A phenylalanine projects from a helix of this bacterial HicA family toxin, part of a type II toxin-antitoxin system. Lysine, histidine and glutamate follow it along the helix, and neighboring strands and loops complete a site that mixes ring surfaces with charges. The binder is an antibody Fv, numbered sequentially along each chain. All structures here are computed, and every effect on binding is a prediction drawn from them, not a measurement.

Target: MRSYSSREVIKILKADGWYEVHCVGDHHQFKHPTKKGRVTVPHPVKDVTQFVLKHISEQSGIVFT

Starting design: VH: QVQLQQSGPELVRPGVSVKISCKGSGYNFKTSGIHWVKQSHAESLEWIGVIYPIDGEANYNQKFKDKATMTVDISSSTAYLELARLTSEDSAIYYCARLNSGTGGADYWGQGTLVTVSS VL: DIVMTQTPKFLLVSAGDKVTITCKASQSILDELTWYQQKPGQSPKLLIYYASERAAGVPDRFTGSGYGTDFTFTISTVQAEDLAVYFCQQYFQGRLTFGGGTKVEIK

Here is the predicted structure of the unmutated complex.
């Protein structure tokens, strides 16, 4: 799994239809009009850690490779 | 329907190791992390860590780094928890659990594996 | 890791009473908090996710609220079958920690 910046992750989320609903500190929370749940992204971050990226992948259903 | 089936109870002496299994069925095993949780008492749940079957990588609670080893076997859809150098403090029920992507919570739990370390 | 402080530890109530349980997180977890019910001899059962969303089939008497660090779980009219230990659990950033649990008994 390659490294992703938080900016890249957010761009991918937005392309999939996720939109930001809250931001507290460095954590940005997203919802989707038709998918259940939420996605939380630490931003700005140069390199999102692999474990955080796996958590985002589980929250969003998006595969990151 | 999603099931997590754990191996049976273990009665062991201090100082040995035990390995617990958790077999997943009814879903694509590779796509979700398997979490391990220790229950020492009815009111004590502790997260041991998560292992991701897709690459075999594990993220541990620091408390358990020298005690627990998590592994997976994708071909058998089975996750394993190994506990080393057992003491009476390791006597507990151990659960595996899977997160539901829609809820963000663990709505699929194994039945638990009782480990008893005799005095 | 994030510490979850859950209170009270024990409640002895009558059927029909209101039960209130609180969890306080050591840092903001947004709304990434789950409430579980664990009946004797059973695995935990998910009741509430994202602080306030009821899981499918969970009765309306179970509610959750909160955001950030302070979270509340309520049983509006407790029933005999609600005898259990209740746990909060955060999953912020993919790491889990649990509250200390609340044992609810019905007299």
């Amino acid at each position: 799994m390659r490294s992703y910046s938080s900016r890249e992750v957010i761009k991918i989320l937005k392309a999939d239809g996720w939109y930001e609903v809250h931001c507290v500190g460095d954590h940005h929370q997203f919802k989707h009009p038709t998918k259940k749940g939420r996605v939380t992204v630490p931003h700005p971050v140069k390199d999102v850690t692999q474990f955080v990226l796996k958590h985002i992948s589980e929250q969003s259903g998006i595969v990151f490779t | 329907q999603v099931q997590l089936q754990q191996s049976g109870p273990e009665l062991v002496r201090p100082g040995v190791s035990v390995k617990i299994s958790c077999k997943g069925s009814g879903y694509n095993f590779k796509t979700s992390g398997i979490h391990w949780v220790k229950q020492s008492h009815a009111e004590s749940l502790e997260w041991i860590g998560v292992i991701y079957p897709i690459d075999g990588e594990a993220n541990y609670n620091q408390k358990f780094k020298d005690k627990a080893t998590m592994t997976v076997d994708i071909s058998s859809s089975t996750a394993y928890l190994e506990l080393a150098r057992l003491t009476s403090e390791d006597s507990a029920i151990y659960y595996c659990a899977r997160l539901n992507s829609g809820t963000g919570g663990a709505d699929y739990w194994g039945q638990g594996t009782l480990v008893t370390v005799s005095s | 890791d994030i510490v979850m402080t859950q209170t009270p530890k024990f409640l002895l109530v009558s059927a029909g009473d209101k039960v209130t349980i609180t969890c306080k997180a050591s840092q903001s977890i947004l709304d990434e908090l789950t409430w579980y019910q664990q009946k004797p001899g059973q695995s935990p059962k998910l009741l509430i996710y994202y602080a306030s969303e009821r899981a499918a089939g969970v009765p309306d008497r179970f509610t959750g609220s909160g955001y950030g660090t302070d979270f509340t779980f309520t049983i509006s009219t407790v029933q005999a079958e609600d005898l259990a230990v209740y746990f909060c659990q955060q999953y912020f950033q993919g790491r889990l920690t649990f509250g200390g649990g609340t044992k609810v008994e019905i007299k």

Initially the heavy chain meets the target's Phe51, Lys54 and Glu58, while the light chain reaches His55, the strands and the Arg38 loop. Each trial is compared with the baseline, the best design up to that point.

The first trial changes heavy-chain Tyr52 to Met and light-chain Gln93 to Leu. The tyrosine rests on the target's Phe51 and Lys54; the glutamine only grazes His27, Pro42, Val52 and His55. Predicted binding increases, and both substitutions enter the baseline. Met52 lies against the target's Glu58, which trades a hydrogen bond with heavy-chain Gly33 for one with His35. Leu93 settles on the target's His27 and Val52. Leucine plausibly suits this largely nonpolar patch, though the credit cannot be divided.

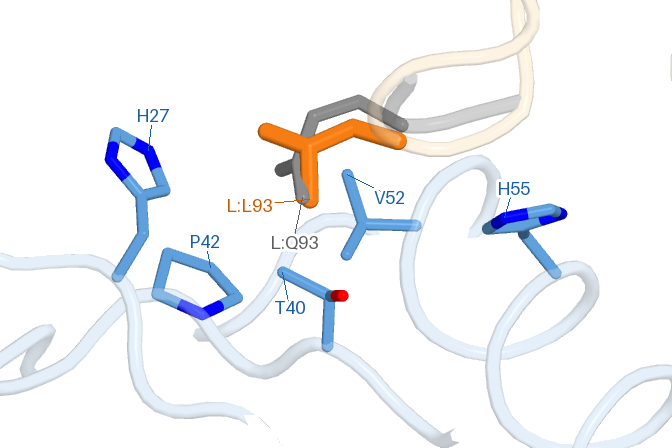
Light-chain Gln93 to Leu, with the old side chain gray, the new one orange, and target His27, Thr40, Pro42, Val52 and His55 blue. Throughout, dashed lines are the polar contacts of just the one model drawn; only those that persist from model to model count as bonds in the text.

Next, light-chain Tyr50, which leans on the target's Arg38, changes to Phe. This renders the binder less potent in the model. The ring still covers Arg38 and adds Gly37, but heavy-chain Met52 leaves the target's Glu58. The missing hydroxyl may matter, since in several other models Tyr50 hydrogen-bonds to the Arg38 backbone.

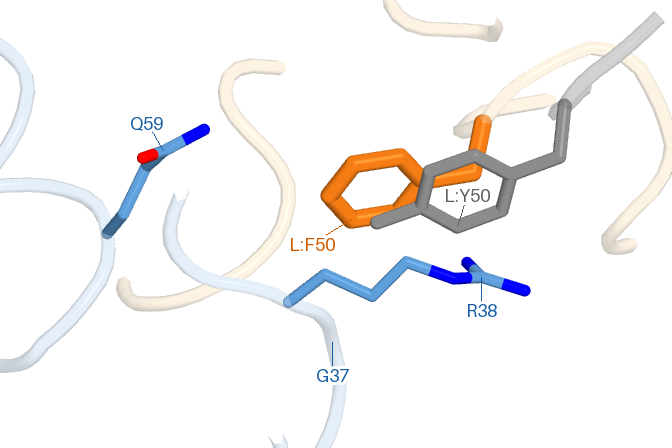
Light-chain Tyr50 to Phe, near target Gly37, Arg38 and Gln59.

Heavy-chain Asn59 to His replaces an amide that touches the target's Phe51 and Lys54 and hydrogen-bonds to the Phe51 backbone. The computed affinity is lower. Histidine retains only the packing on Phe51, and heavy-chain His35 loses its bond to the target's Glu58. A ring apparently cannot reproduce the small amide's bonding geometry.

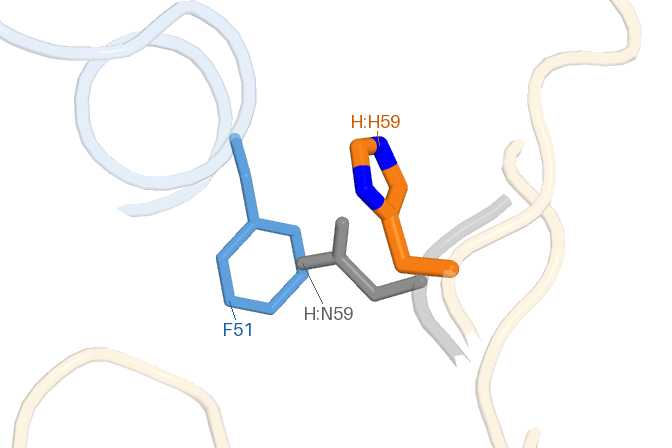
Heavy-chain Asn59 to His beside target Phe51, with the old binder laid onto the new pose.

Light-chain Leu93 to Thr alters the contact with the target's His27 and Val52. The substitution is predicted to be strongly unfavorable, and no reliable binding arrangement emerges. Threonine, shorter and more polar, may fail to fill the patch.

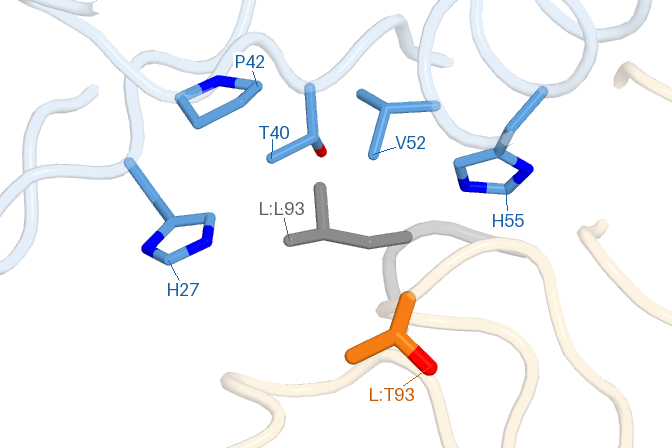
Light-chain Leu93 to Thr, near target His27, Pro42 and Val52.

One trial combines light-chain Glu32 to Asp with light-chain Phe92 to Ile. The glutamate hydrogen-bonds to the target's Gln29 and Thr40, and the phenylalanine lies on His27. Modeled engagement likely fades sharply, leaving the complex uncertain. The shorter acid might fall short of its partners, but the lost ring could also contribute.

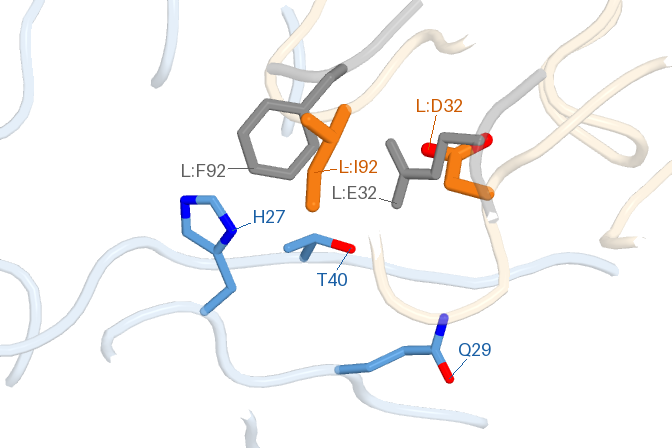
Light-chain Glu32 to Asp and Phe92 to Ile, near target His27, Gln29 and Thr40.

Light-chain Leu93, still against the target's His27 and Val52, now changes to Pro. The predicted change in binding is a large decrease, with no dependable placement of the antibody. Proline constrains the backbone and, like threonine, lacks leucine's reach, so being nonpolar seems insufficient here.

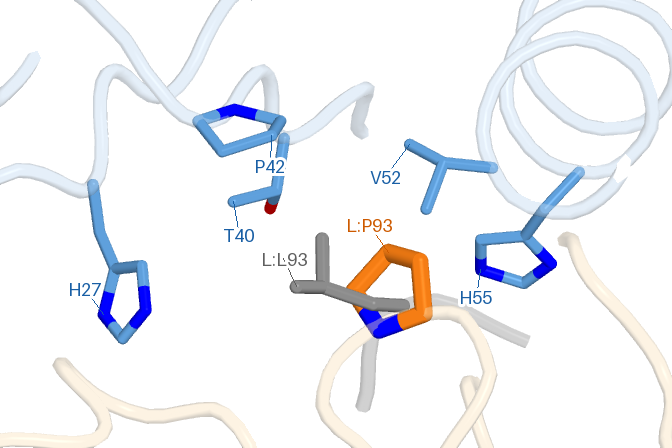
Light-chain Leu93 to Pro, near target His27, Val52 and His55.

Heavy-chain Glu57 to Asp is paired with light-chain Tyr50 to Lys. The glutamate forms a salt bridge with the target's Lys54, while the tyrosine contacts Arg38. The pair renders the binder far less potent by prediction, and its position is unresolved. Shortening the acid could strain the bridge, and lysine brings a like charge toward Arg38; either might be responsible.

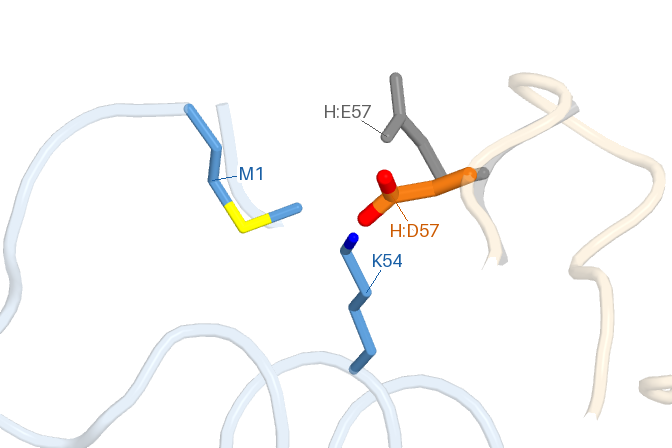
Heavy-chain Glu57 to Asp near target Met1 and Lys54, with the variant laid onto the earlier design's pose.

Heavy-chain Asp55 to Tyr replaces a residue that, in this baseline, merely brushes the target's Val63. The predicted affinity is much higher, and the substitution is carried forward. Tyr55 packs against the target's Met1, Lys54, Ser57 and Val63, and hydrogen-bonds to Ser57 and the Phe64 backbone. Nearby, heavy-chain Asn59 gains a hydrogen bond to the target's Lys54. Tyrosine probably succeeds by filling underused space with a ring while also satisfying polar partners.

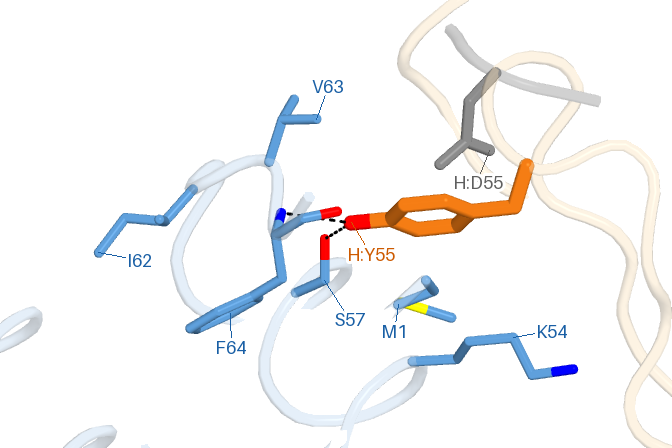
Heavy-chain Asp55 to Tyr, among target Met1, Lys54, Ser57, Val63 and Phe64.

Light-chain Arg95, which lies against the target's Phe51, changes to Val. The model shows essentially no effect, and the baseline keeps arginine. Valine touches the same ring, suggesting that this contact depends on hydrocarbon surface more than charge.

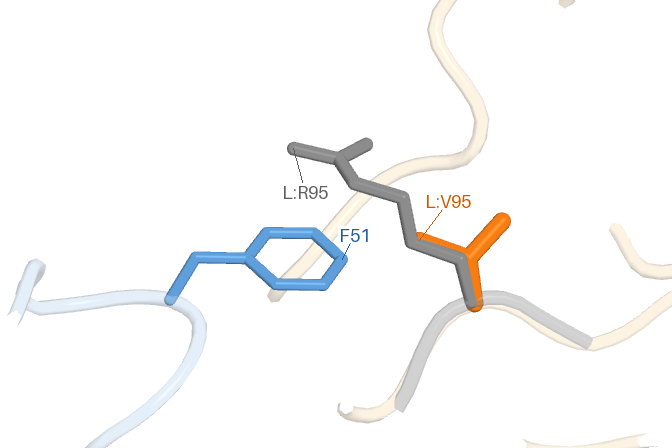
Light-chain Arg95 to Val, beside target Phe51.

Light-chain Tyr50 to Asp comes with light-chain Gly94 to Gln. The tyrosine now covers the target's Gly37 and Arg38 and bonds to the Arg38 backbone; the glycine's own backbone bonds to His55. Predicted engagement likely fades greatly, and no convincing complex forms. Aspartate gives up the ring, and glutamine may crowd a close backbone approach, but their effects are not separated.

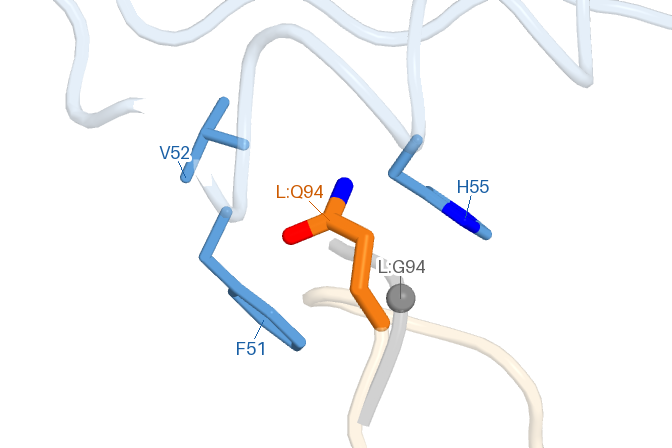
Light-chain Gly94 to Gln, near target Phe51, Val52 and His55.

Heavy-chain Thr103 to Gly and light-chain Leu96 to Tyr are tried together. The threonine skims the target's Gly37, and the leucine has no consistent contact. Computed binding increases, and both join the baseline. Gly103 makes no lasting contact, whereas Tyr96 packs against the target's His55. This meeting of rings is the more visible explanation, although glycine could help by altering its loop.

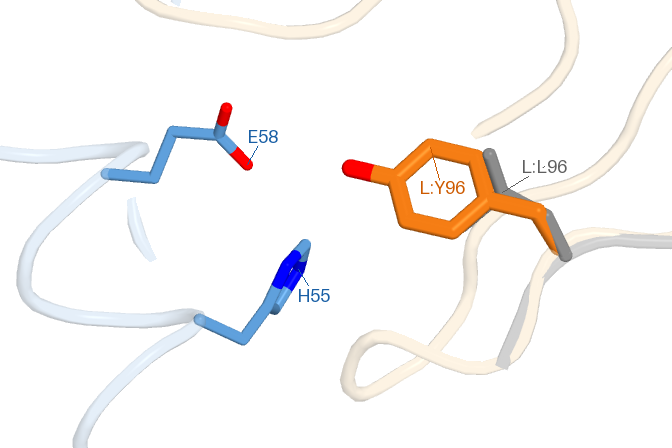
Light-chain Leu96 to Tyr, near target His55 and Glu58.

Heavy-chain Ser101, at the fringe of the target's Lys36, changes to Asp. The modeled binder is neither more nor less potent, and serine stays. Aspartate remains just as peripheral, apparently too loosely placed to form a salt bridge.

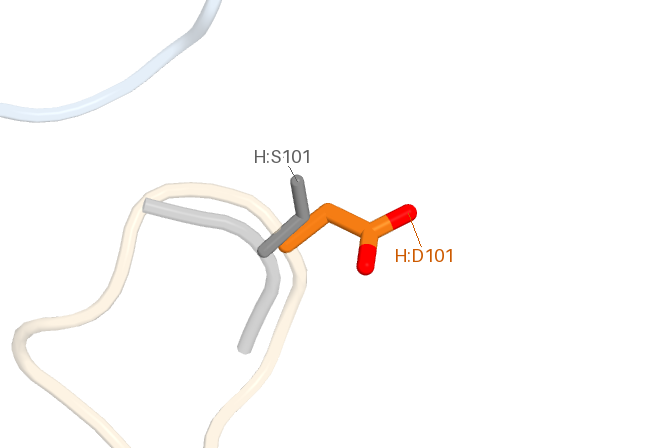
Heavy-chain Ser101 to Asp, with no target residue close enough to be drawn.

Heavy-chain Ser101 to Thr tests the same faint contact with the target's Lys36. The expected affinity is about the same, and the baseline stands. Threonine also scarcely reaches the lysine, so this position seems to contribute little.

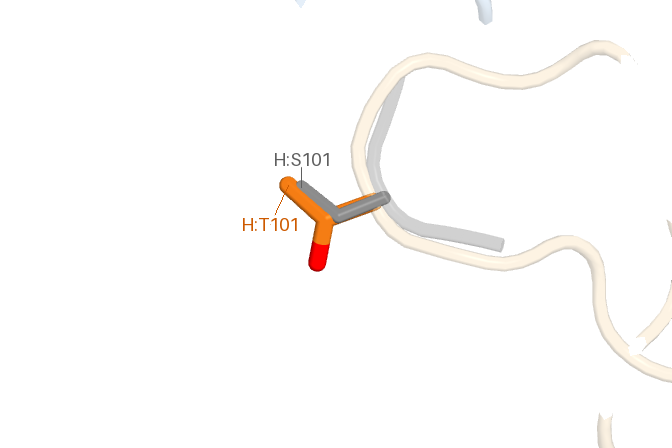
Heavy-chain Ser101 to Thr, with no target residue within drawing range.

Heavy-chain Gly33 to Arg accompanies heavy-chain His35 to Ile. The glycine hardly meets the target's Glu58, while the histidine packs against it and supplies a hydrogen bond. The combination is computed to be strongly unfavorable. Arg33 touches Glu58 and bonds to the target's Ser57, but Ile35 makes no stable contact, and heavy-chain Met52, Ile54 and Tyr55 each lose some packing. Both the lost histidine bond and crowding by arginine are plausible causes.

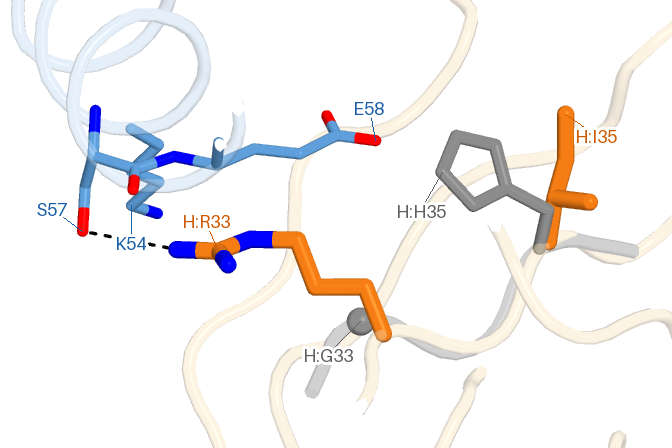
Heavy-chain Gly33 to Arg and His35 to Ile, near target Lys54, Ser57 and Glu58.

Light-chain Phe92 to Val replaces the ring resting on the target's His27. Predicted engagement likely remains steady, and phenylalanine is retained. Valine makes only a glancing contact, but light-chain Leu93 gains packing on the target's Thr40, Pro42 and Val52, which may compensate.

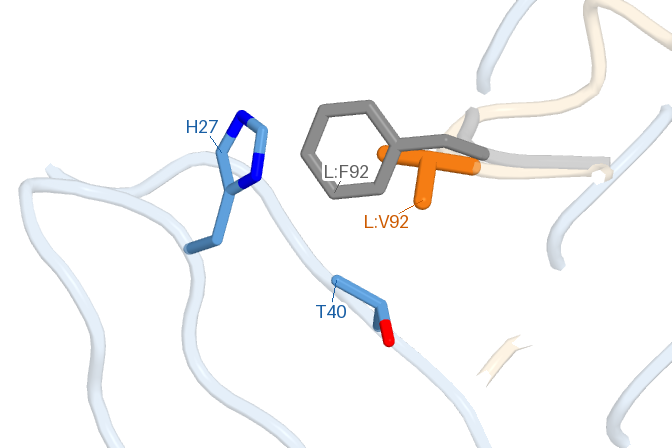
Light-chain Phe92 to Val, near target His27 and Thr40.

Heavy-chain Asn59 to Phe is combined with light-chain Tyr96 to Leu. The asparagine hydrogen-bonds to the target's Lys54 and the Phe51 backbone, and the tyrosine contacts His55. Modeled binding shows a large decrease. Phe59 packs on the target's Gln50, Phe51 and Lys54 without those bonds, Leu96 loses hold of His55, and heavy-chain Glu57 loses its salt bridge. Added bulk seemingly cannot replace the polar network, though either substitution may carry the cost.

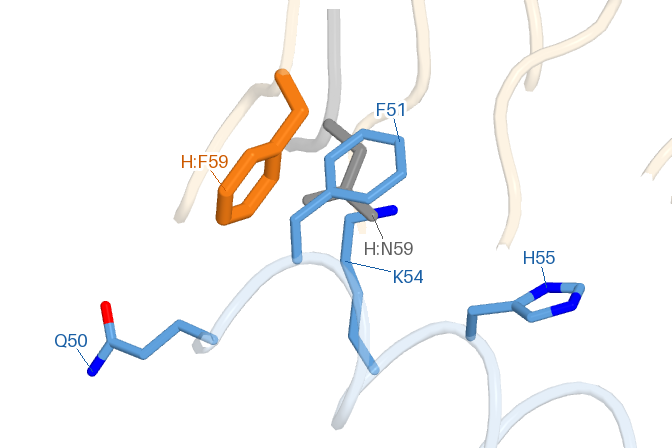
Heavy-chain Asn59 to Phe, near target Gln50, Phe51, Lys54 and His55.

Heavy-chain Ile54 to Asp is tried with light-chain Glu32 to Gly. The isoleucine touches the target's Val63, and the glutamate bonds to Thr40. Together they render the binder far less potent in the prediction, with no trustworthy arrangement of the complex. One puts a charge beside a nonpolar residue and the other removes a hydrogen-bonding side chain, so both are suspect.

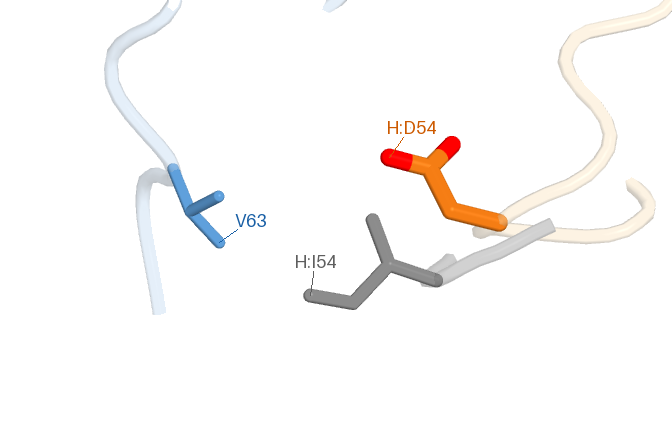
Heavy-chain Ile54 to Asp, beside target Val63.

Light-chain Tyr50 to Lys, this time alone, replaces the residue that covers the target's Gly37 and Arg38 and bonds to the latter's backbone. The predicted affinity is lower. Lysine still touches Arg38, but the hydrogen bond and the Gly37 contact disappear, as does light-chain Glu53's salt bridge to that arginine. Competition between positive charges may compound the loss of the phenol.

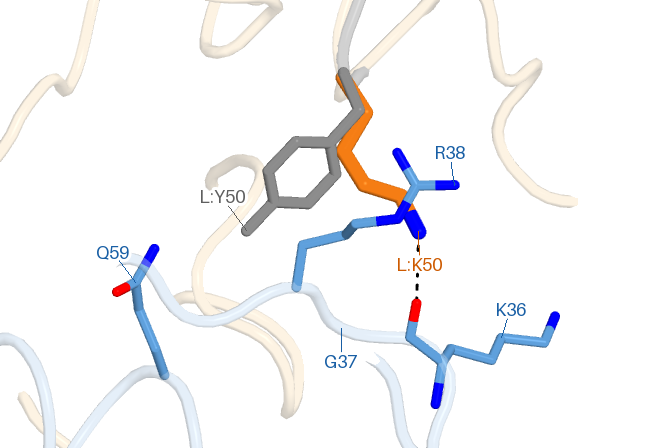
Light-chain Tyr50 to Lys, near target Lys36, Gly37, Arg38 and Gln59.

The best design carries heavy-chain Met52, Tyr55 and Gly103 with light-chain Leu93 and Tyr96. It is predicted to bind far better than the starting design, with a confidently modeled interface.

Final design: VH: QVQLQQSGPELVRPGVSVKISCKGSGYNFKTSGIHWVKQSHAESLEWIGVIMPIYGEANYNQKFKDKATMTVDISSSTAYLELARLTSEDSAIYYCARLNSGGGGADYWGQGTLVTVSS VL: DIVMTQTPKFLLVSAGDKVTITCKASQSILDELTWYQQKPGQSPKLLIYYASERAAGVPDRFTGSGYGTDFTFTISTVQAEDLAVYFCQQYFLGRYTFGGGTKVEIK

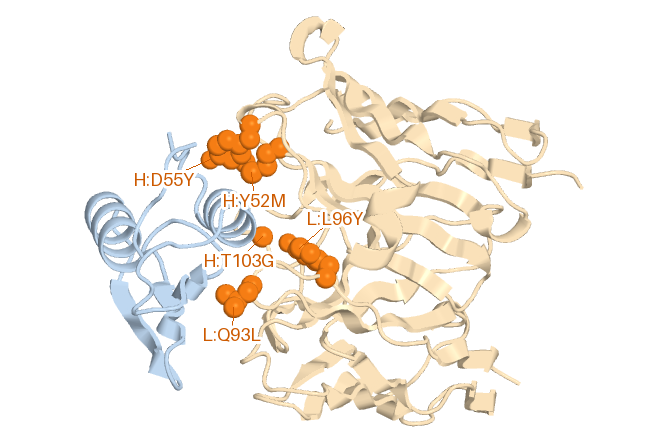
The whole final complex, with the target pale blue, the binder pale orange, and side chains that differ from the start as orange spheres.

Along the target's helix and adjoining loop, the predictions favor packing combined with well-placed hydrogen bonds. The clearest gain is tyrosine at heavy-chain 55, reaching Ser57, Val63 and Phe64. A small amide at heavy-chain 59 suits Phe51 and Lys54, with heavy-chain Glu57 supplying the countercharge. On the light chain, the models prefer leucine at 93 against the target's His27, and tyrosine at 50 against Arg38, which light-chain Asp31 and Glu53 also engage.

Support for heavy-chain His35, Met52 and Ile54 and light-chain Glu32, Gly94 and Tyr96 is less direct, since they change only in pairs. Light-chain 92 and 95 tolerate valine, and heavy-chain 101 is indifferent to the changes tried. The predictions argue against threonine or proline at light-chain 93, phenylalanine or lysine at light-chain 50, and rings at heavy-chain 59 that sacrifice hydrogen bonds for bulk.